# Designing a nanobody against a DjlA N-terminal domain protein

The target was a co-chaperone DjlA N-terminal domain-containing protein from Lachnospiraceae.

Target sequence: MLKDDYIMRMINEMIHAVLVLLLGKDSENGEKLELPEVTEDNTFQKLIAMAGEGQINEAENMLWDLLEDNEIKYFQMALLFYDYLNDLDDDVLEQGDFSREEIADGLARVMKLYGYEDMARTFLI

Starting nanobody, numbered sequentially along the chain: QVQLQESGGGLVQAGGSLRLSCAASGSIDNIFLMDWDRQAPGKQRELVATIRGNGYTDYADSVKGRFTISRDNAKNTVYLQMNSLKPEDTAVYYCNALASANGNPPRDYWGQGTQVTVSS

A model of the two together, with the target as the first chain:
Amino acid sequence: MLKDDYIMRMINEMIHAVLVLLLGKDSENGEKLELPEVTEDNTFQKLIAMAGEGQINEAENMLWDLLEDNEIKYFQMALLFYDYLNDLDDDVLEQGDFSREEIADGLARVMKLYGYEDMARTFLI
Amino acid sequence: QVQLQESGGGLVQAGGSLRLSCAASGSIDNIFLMDWDRQAPGKQRELVATIRGNGYTDYADSVKGRFTISRDNAKNTVYLQMNSLKPEDTAVYYCNALASANGNPPRDYWGQGTQVTVSS
């Protein structure tokens, strides 16, 4: 079993579980939850565009500047950002000087910031 | 990078009080949160109290009403006021910060720990 495949599944499962808790929705069967207030946000679209073009570290830094306000909207944005990175091909990540371990680490730190450290420890260790 | 220095530990009688301090220094861009954790002999490290950049605080159930976390933003220092201490509070207390430095994404930084011993 490839280590990266395991990490990718754990990241996907944890993000989905947390989004279900935050939204109070009961759609748990692997379906992507819709968050139009986040996905249609101009700042989120810029983050995704930067990451998709290989500016992954720059996009992550920009995201973390937003998390200083500690609002639930930005937590949701961070979860969707790391979900997007998790879906990128290995070649795109490598060209952006980024790794699957860094996705897991960044996600774990966002979870810690918002009070979900125990859940992050269960899924991402 | 970021260094954390705890102080204020020591020996105290049950029912007494101590105040711990943790000073953060270095090339800090932002501190997103600071925690106090503790580890008693033979036990796992546990979160005691947290304070976020926006002032939000939270506590372990075992210390609610007895411990208070606070922060001096001008000094990048967090405090843990510990009142009504019990022998069960005996542990090494560690300061942690989730902080960004030198334009890098946030990392966890830990202090070396300070011993608190509560005697009967």

However plausible they seem, all structures and binding effects described here are computed predictions, not measurements.

## CDR3 and the neighboring loops

Round 1 combined three mutations in the binder's CDR3: proline 106 to isoleucine, arginine 107 to asparagine and aspartate 108 to phenylalanine. The variant scored far below the starting design, which remained the running best. Pro106 had rested against the target's Trp64 and hydrogen-bonded through its backbone to Arg109, while Arg107 only grazed Arg109 and Asp108 formed a salt bridge with the target's Lys112. The variant could not be placed reliably. Losing both the rigid proline and the charge pair may have unsettled the loop.

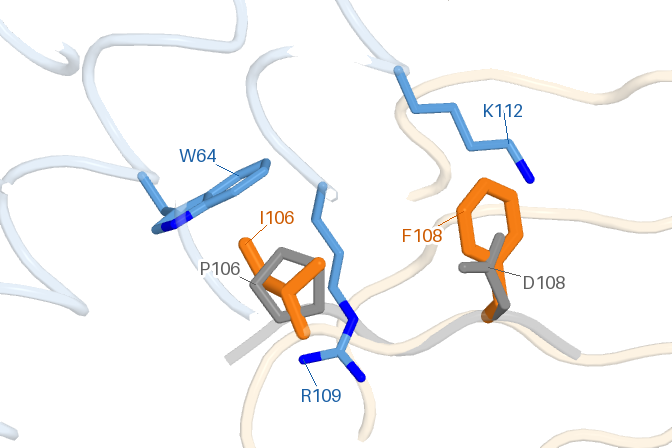
Proline 106 to isoleucine and aspartate 108 to phenylalanine, overlaid on the earlier pose near target Trp64, Arg109 and Lys112, with old side chains gray, new ones orange and target residues blue. Only one of the repeated predictions is pictured each time, with dashes for its possible hydrogen bonds; the text counts only contacts that most of the models share.

Round 2 changed asparagine 30 to isoleucine in CDR1, asparagine 54 to aspartate in CDR2 and leucine 98 to tryptophan in CDR3. It was far inferior to the running best by the score. Asn30 had hydrogen-bonded to the target's Glu68, Asn54 had brushed Asp69 and Asn70, and Leu98 had packed against Trp64 and Arg109. No dependable pose emerged. A lost hydrogen bond, a negative charge near an acidic loop and an oversized ring were all possible causes.

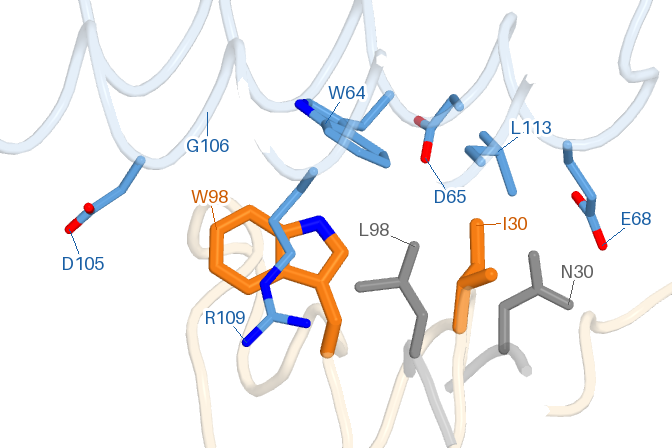
Leucine 98 to tryptophan and asparagine 30 to isoleucine, with target Trp64, Glu68, Arg109 and Leu113.

## Around the target's Lys112 and Leu113

In round 3, mutating the binder's aspartate 35 to serine left the score about level, and the starting design was kept. Asp35, in CDR1, had made its own salt bridge to the target's Lys112, whereas serine found no steady partner. That bridge appeared dispensable, perhaps because the binder's Asp108 could still pair with the lysine.

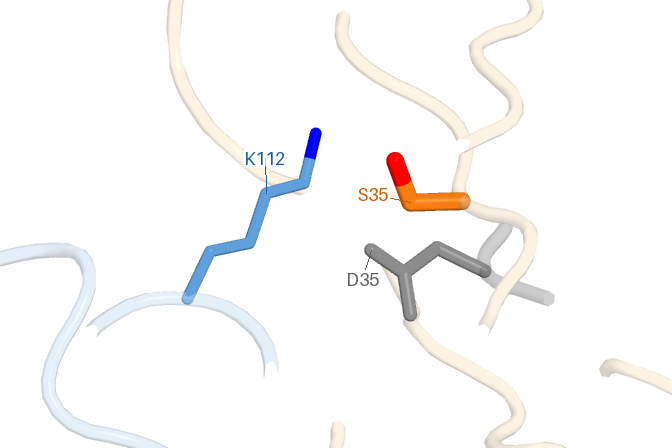
Aspartate 35 to serine beside target Lys112.

Round 4 changed aspartate 108 to leucine, giving what was expected to be a weaker binder than the running best. Leucine could not replace the salt bridge to the target's Lys112, and the pose became uncertain. Of the two aspartates serving this lysine, Asp108 seemed the more important.

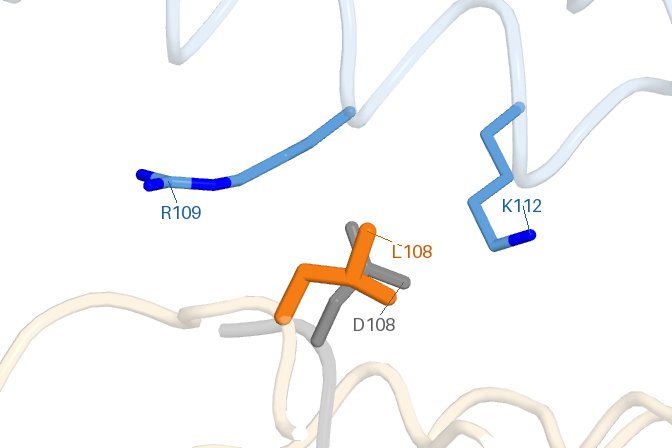
Aspartate 108 to leucine near target Arg109 and Lys112.

Round 5, arginine 52 to serine in CDR2, scored below the running best. Arg52 had hydrogen-bonded to the backbone of the target's Leu113, and without it the binding geometry was unresolved. Serine can also donate a hydrogen bond, but it was probably too short to reach.

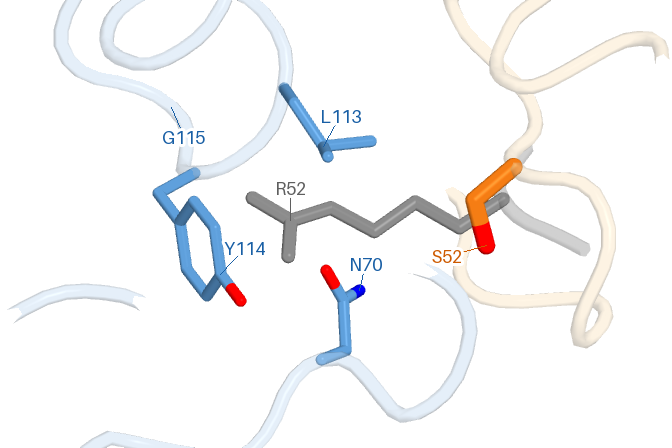
Arginine 52 to serine near target Asn70, Leu113, Tyr114 and Gly115.

## Around the target's Trp64 and Glu68

Mutating phenylalanine 32 to tyrosine in round 6 made little difference to the score and was not carried forward. In CDR1, Phe32 had packed against the target's Trp64, Glu68 and Leu113, while tyrosine kept only Trp64. Retaining an aromatic ring against the tryptophan may have been enough.

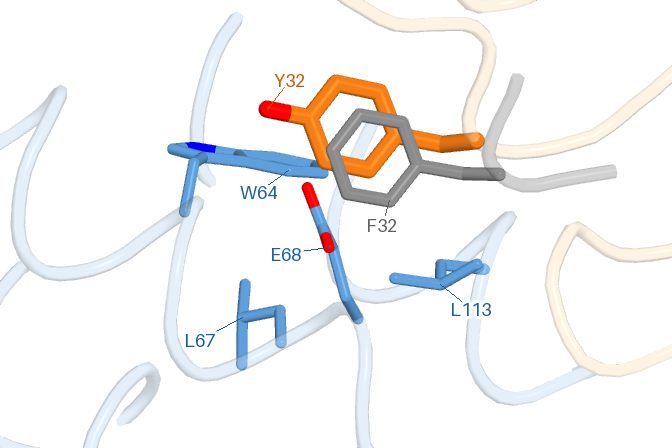
Phenylalanine 32 to tyrosine among target Trp64, Leu67, Glu68 and Leu113.

Round 7 joined phenylalanine 32 to threonine, arginine 52 to leucine and arginine 107 to tyrosine. The result was expected to be a much weaker binder than the running best. It gave up the ring against the target's Trp64, the hydrogen bond to Leu113 and a glancing contact with Arg109, and had no trustworthy pose. Removing Arg52 had already proved costly alone, although its share here was not isolated.

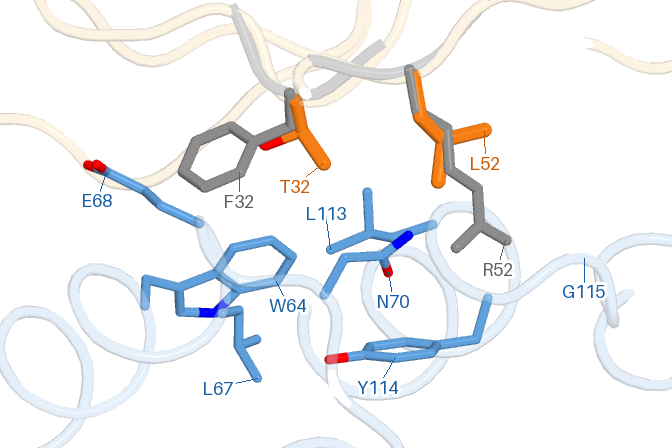
Arginine 52 to leucine and phenylalanine 32 to threonine, overlaid on the earlier pose near target Trp64, Glu68 and Leu113.

Round 8 paired asparagine 30 to arginine with proline 105 to threonine. This design scored above the start and became the running best. Where Asn30 had bonded to the target's Glu68, Arg30 hydrogen-bonded to the backbone of Trp64 and Leu67. Thr105, in CDR3, packed against the target's Glu60 as proline had. Arginine's long, positive side chain suits backbone carbonyls near the end of a helix, but either mutation could have supplied the gain.

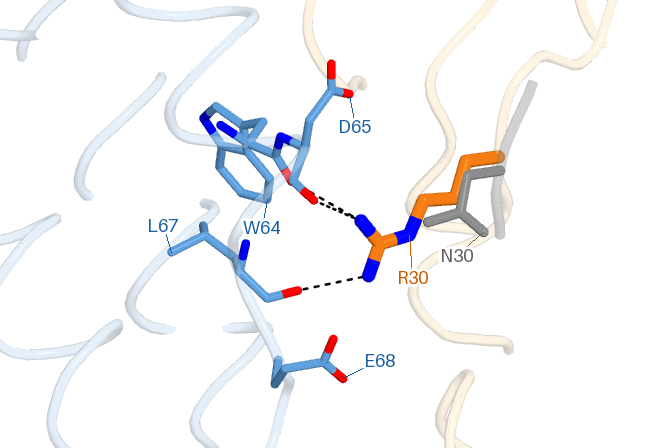
Asparagine 30 to arginine with target Trp64, Asp65, Leu67 and Glu68.

## The hydrophobic patch and its rim

Round 9 brought together phenylalanine 32 to tyrosine, arginine 52 to tyrosine and leucine 98 to aspartate. The score fell far below that of the running best. In that design, Phe32 lay against the target's Trp64 and Leu113, Arg52 against Asp69, and Leu98 against Trp64 and Arg109. The variant's placement was unclear. Since Tyr32 had been tolerated earlier, losing the arginine or putting a charge into nonpolar packing seemed likelier causes.

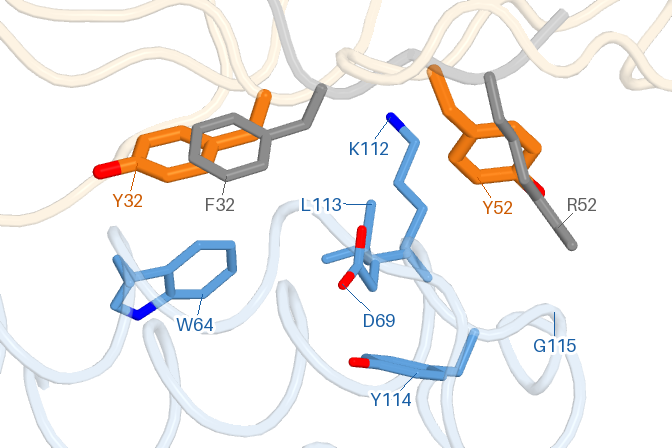
Arginine 52 to tyrosine and phenylalanine 32 to tyrosine near target Trp64, Asp69, Lys112 and Leu113.

In round 10, leucine 33 to asparagine with arginine 107 to aspartate proved inferior by the score. Leu33, in CDR1, had packed against the target's Lys112 and Leu113, and Arg107 had lain against the like-charged Arg109. Reversing that charge might have been expected to help, yet no reliable pose was found. Any benefit may have been outweighed by placing a polar amide against the target's leucine.

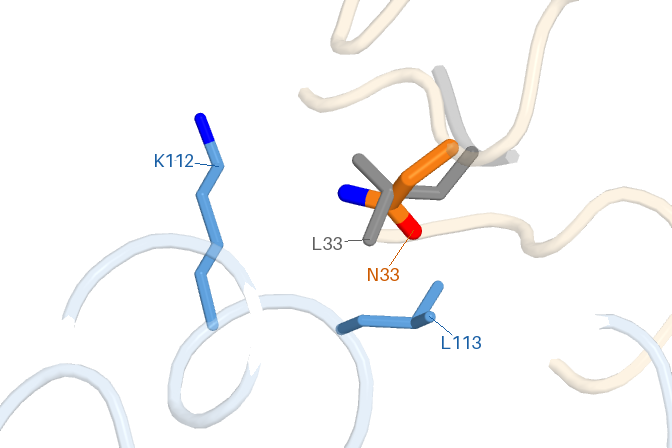
Leucine 33 to asparagine beside target Lys112 and Leu113.

Round 11 tested proline 106 to alanine, which scored on a par with the running best and was set aside. Alanine kept the packing on the target's Trp64 and the backbone hydrogen bond to Arg109. The binder's Leu98 also reached Leu113, and Thr105 gained a backbone hydrogen bond to Asn61. The proline ring itself was apparently not required.

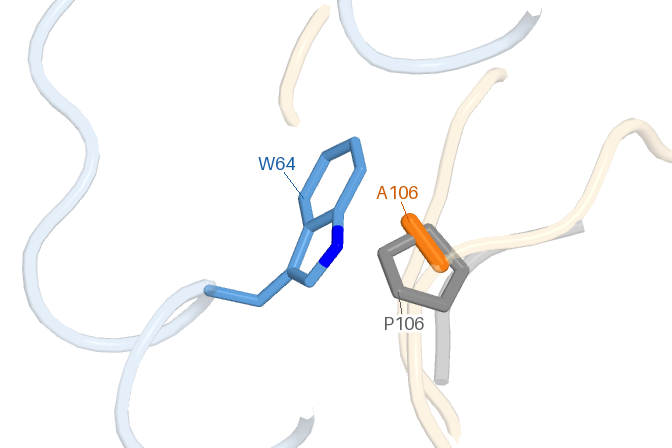
Proline 106 to alanine against target Trp64.

## The target's acidic edge

Round 12 changed arginine 30 to isoleucine, asparagine 54 to threonine and threonine 105 to leucine. A far weaker binder than the running best was predicted. The original residues had bonded to the backbone of the target's Trp64 and Leu67, packed on Asp69 and packed on Glu60, respectively. The new ones could not be located with confidence. Nonpolar side chains probably suited this acidic surface poorly, though Ile30, as in round 2, was never tested alone.

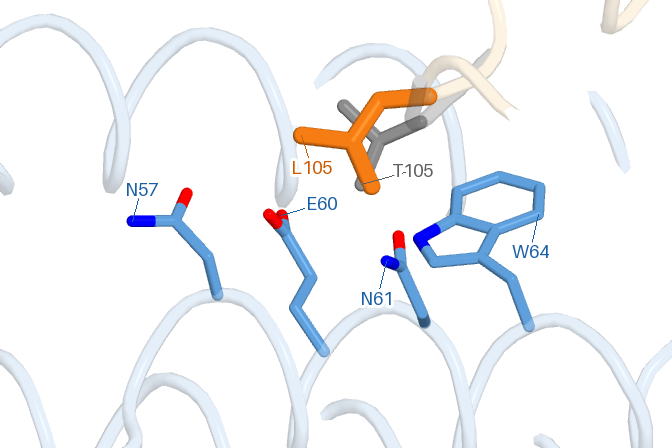
Threonine 105 to leucine near target Asn57, Glu60, Asn61 and Trp64.

Round 13 introduced arginine 30 to tyrosine, asparagine 54 to serine and tyrosine 56 to histidine. Superior by the score, it became the running best. Tyr30 traded arginine's hydrogen bonds for one to the backbone of the target's Glu68, and also packed on that residue. In CDR2, Ser54 and His56 only skimmed the target's Asn70, whereas Asn54 had packed on Asp69 and Tyr56 had packed on and bonded to Asn70. The binder's Phe32 gained contact with Leu67 and Glu68, and Thr105 with Trp64. These mixed changes did not reveal which mutation helped.

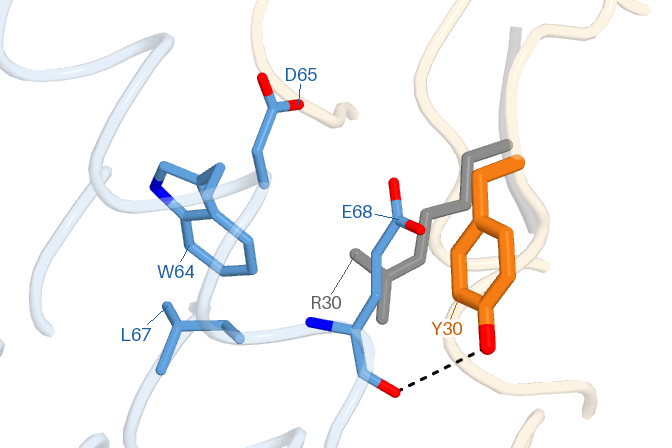
Arginine 30 to tyrosine with target Trp64, Asp65, Leu67 and Glu68.

## Facing the target's Arg109

In round 14, arginine 107 to tyrosine scored about the same as the running best, which was retained. Tyrosine packed against the target's Arg109 and removed the meeting of two positive charges. The lack of gain suggested that the repulsion had been mild.

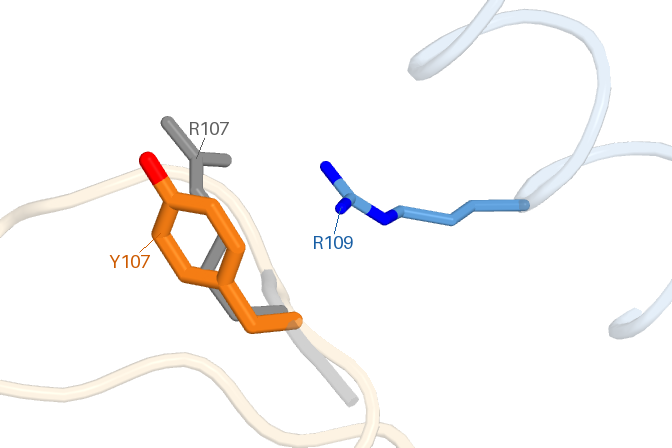
Arginine 107 to tyrosine beside target Arg109.

Round 15 combined aspartate 35 to phenylalanine, proline 106 to aspartate and arginine 107 to isoleucine, and was far inferior by the score. Asp35 had bridged to the target's Lys112 while sitting near the like-charged Glu117, Pro106 had engaged Trp64 and Arg109, and Arg107 had lain near Arg109. No convincing pose remained. Each position had tolerated another substitution, so the particular replacements were suspect, especially a bulky ring at 35 or a charge against the tryptophan.

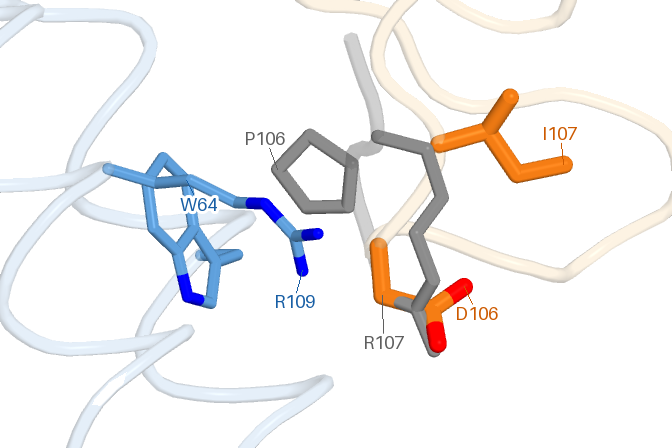
Proline 106 to aspartate and arginine 107 to isoleucine, overlaid on the earlier pose near target Trp64 and Arg109.

Round 16, arginine 107 to lysine, left the score essentially unchanged and was not kept. Lysine made only faint contact with the target's Arg109, in place of arginine's close approach. Position 107 again appeared to contribute little.

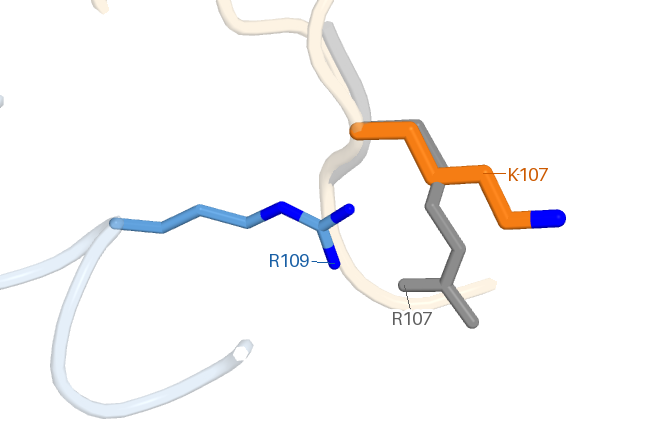
Arginine 107 to lysine beside target Arg109.

## CDR1 and CDR2 at the target's loop

Round 17 returned tyrosine 30 to arginine. The design was expected to be a stronger binder and took over as the running best. In place of tyrosine's contacts with the target's Glu68, Arg30 formed a salt bridge with it and hydrogen-bonded to the Leu67 backbone. Arg52 gained packing on the target's Asp69 and a hydrogen bond to the Lys112 backbone, and Ser54 a backbone hydrogen bond to Asp69. The extra packing that Phe32 and Thr105 had gained in round 13 disappeared. Charge complementarity plausibly explained the advance. Because this design differed from that of round 8 only by Ser54 and His56, that pair evidently helped too.

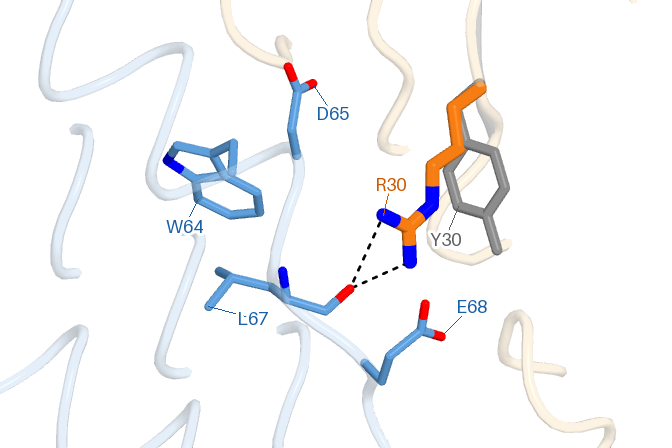
Tyrosine 30 to arginine with target Trp64, Asp65, Leu67 and Glu68.

Round 18 paired leucine 33 to isoleucine with serine 54 to glycine, and scored far below the running best. Ile33 still packed on the target's Lys112 and Leu113. Ser54, however, had hydrogen-bonded to Asp69 through both backbone and side chain and packed on Asn70, whereas glycine merely grazed Asp69. The binder's Asp35 no longer sat near Glu117, but this did not compensate. The lost serine contacts offered the simpler explanation, although isoleucine's different shape could also have mattered.

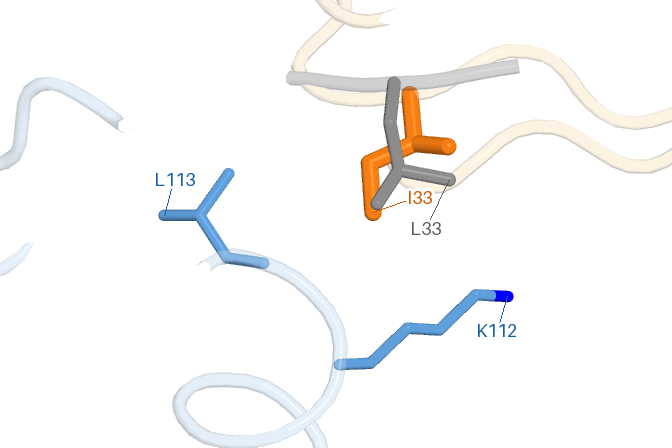
Leucine 33 to isoleucine beside target Lys112 and Leu113.

## What the target wants from a binder

The best design overall came from round 17. It carried Arg30, Ser54, His56 and Thr105, scored far above the start and had a confidently predicted interface.

Final sequence: QVQLQESGGGLVQAGGSLRLSCAASGSIDRIFLMDWDRQAPGKQRELVATIRGSGHTDYADSVKGRFTISRDNAKNTVYLQMNSLKPEDTAVYYCNALASANGNTPRDYWGQGTQVTVSS

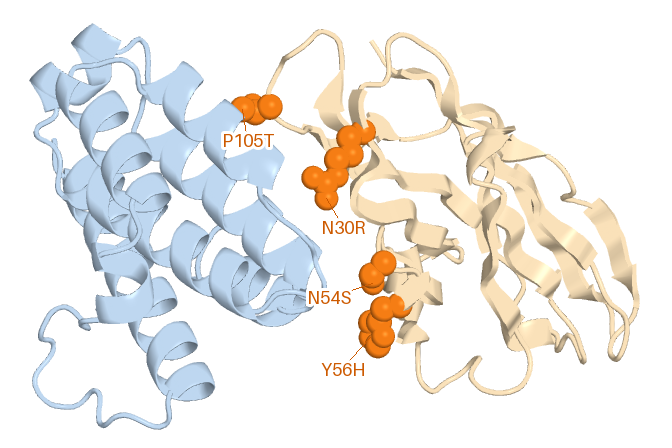
The final complex, with the target pale blue, the binder pale orange and side chains that differ from the start as orange spheres.

The predictions favored a nonpolar center: an aromatic ring at binder position 32, leucines at 33 and 98, and a compact proline or alanine at 106, together covering the target's Trp64 and Leu113. Around it they favored matched polar groups: Arg30 for the target's Glu68, a long hydrogen-bond donor such as Arg52 for the backbone of Lys112 and Leu113, and the acidic Asp108 for the Lys112 side chain. Ser54 at the target's Asp69 and Thr105 at Glu60 and Asn61 belonged to favored combinations, as did His56, though none was tested alone. Position 107 accepted tyrosine or lysine, and position 35 accepted serine.

The clearest things to avoid were shortening Arg52 and replacing Asp108 with a nonpolar residue. On the less certain evidence of combined mutations, the predictions also disfavored charged or polar groups in the nonpolar center, extra bulk at 35 or 98, aliphatic side chains along the acidic edge and glycine at 54.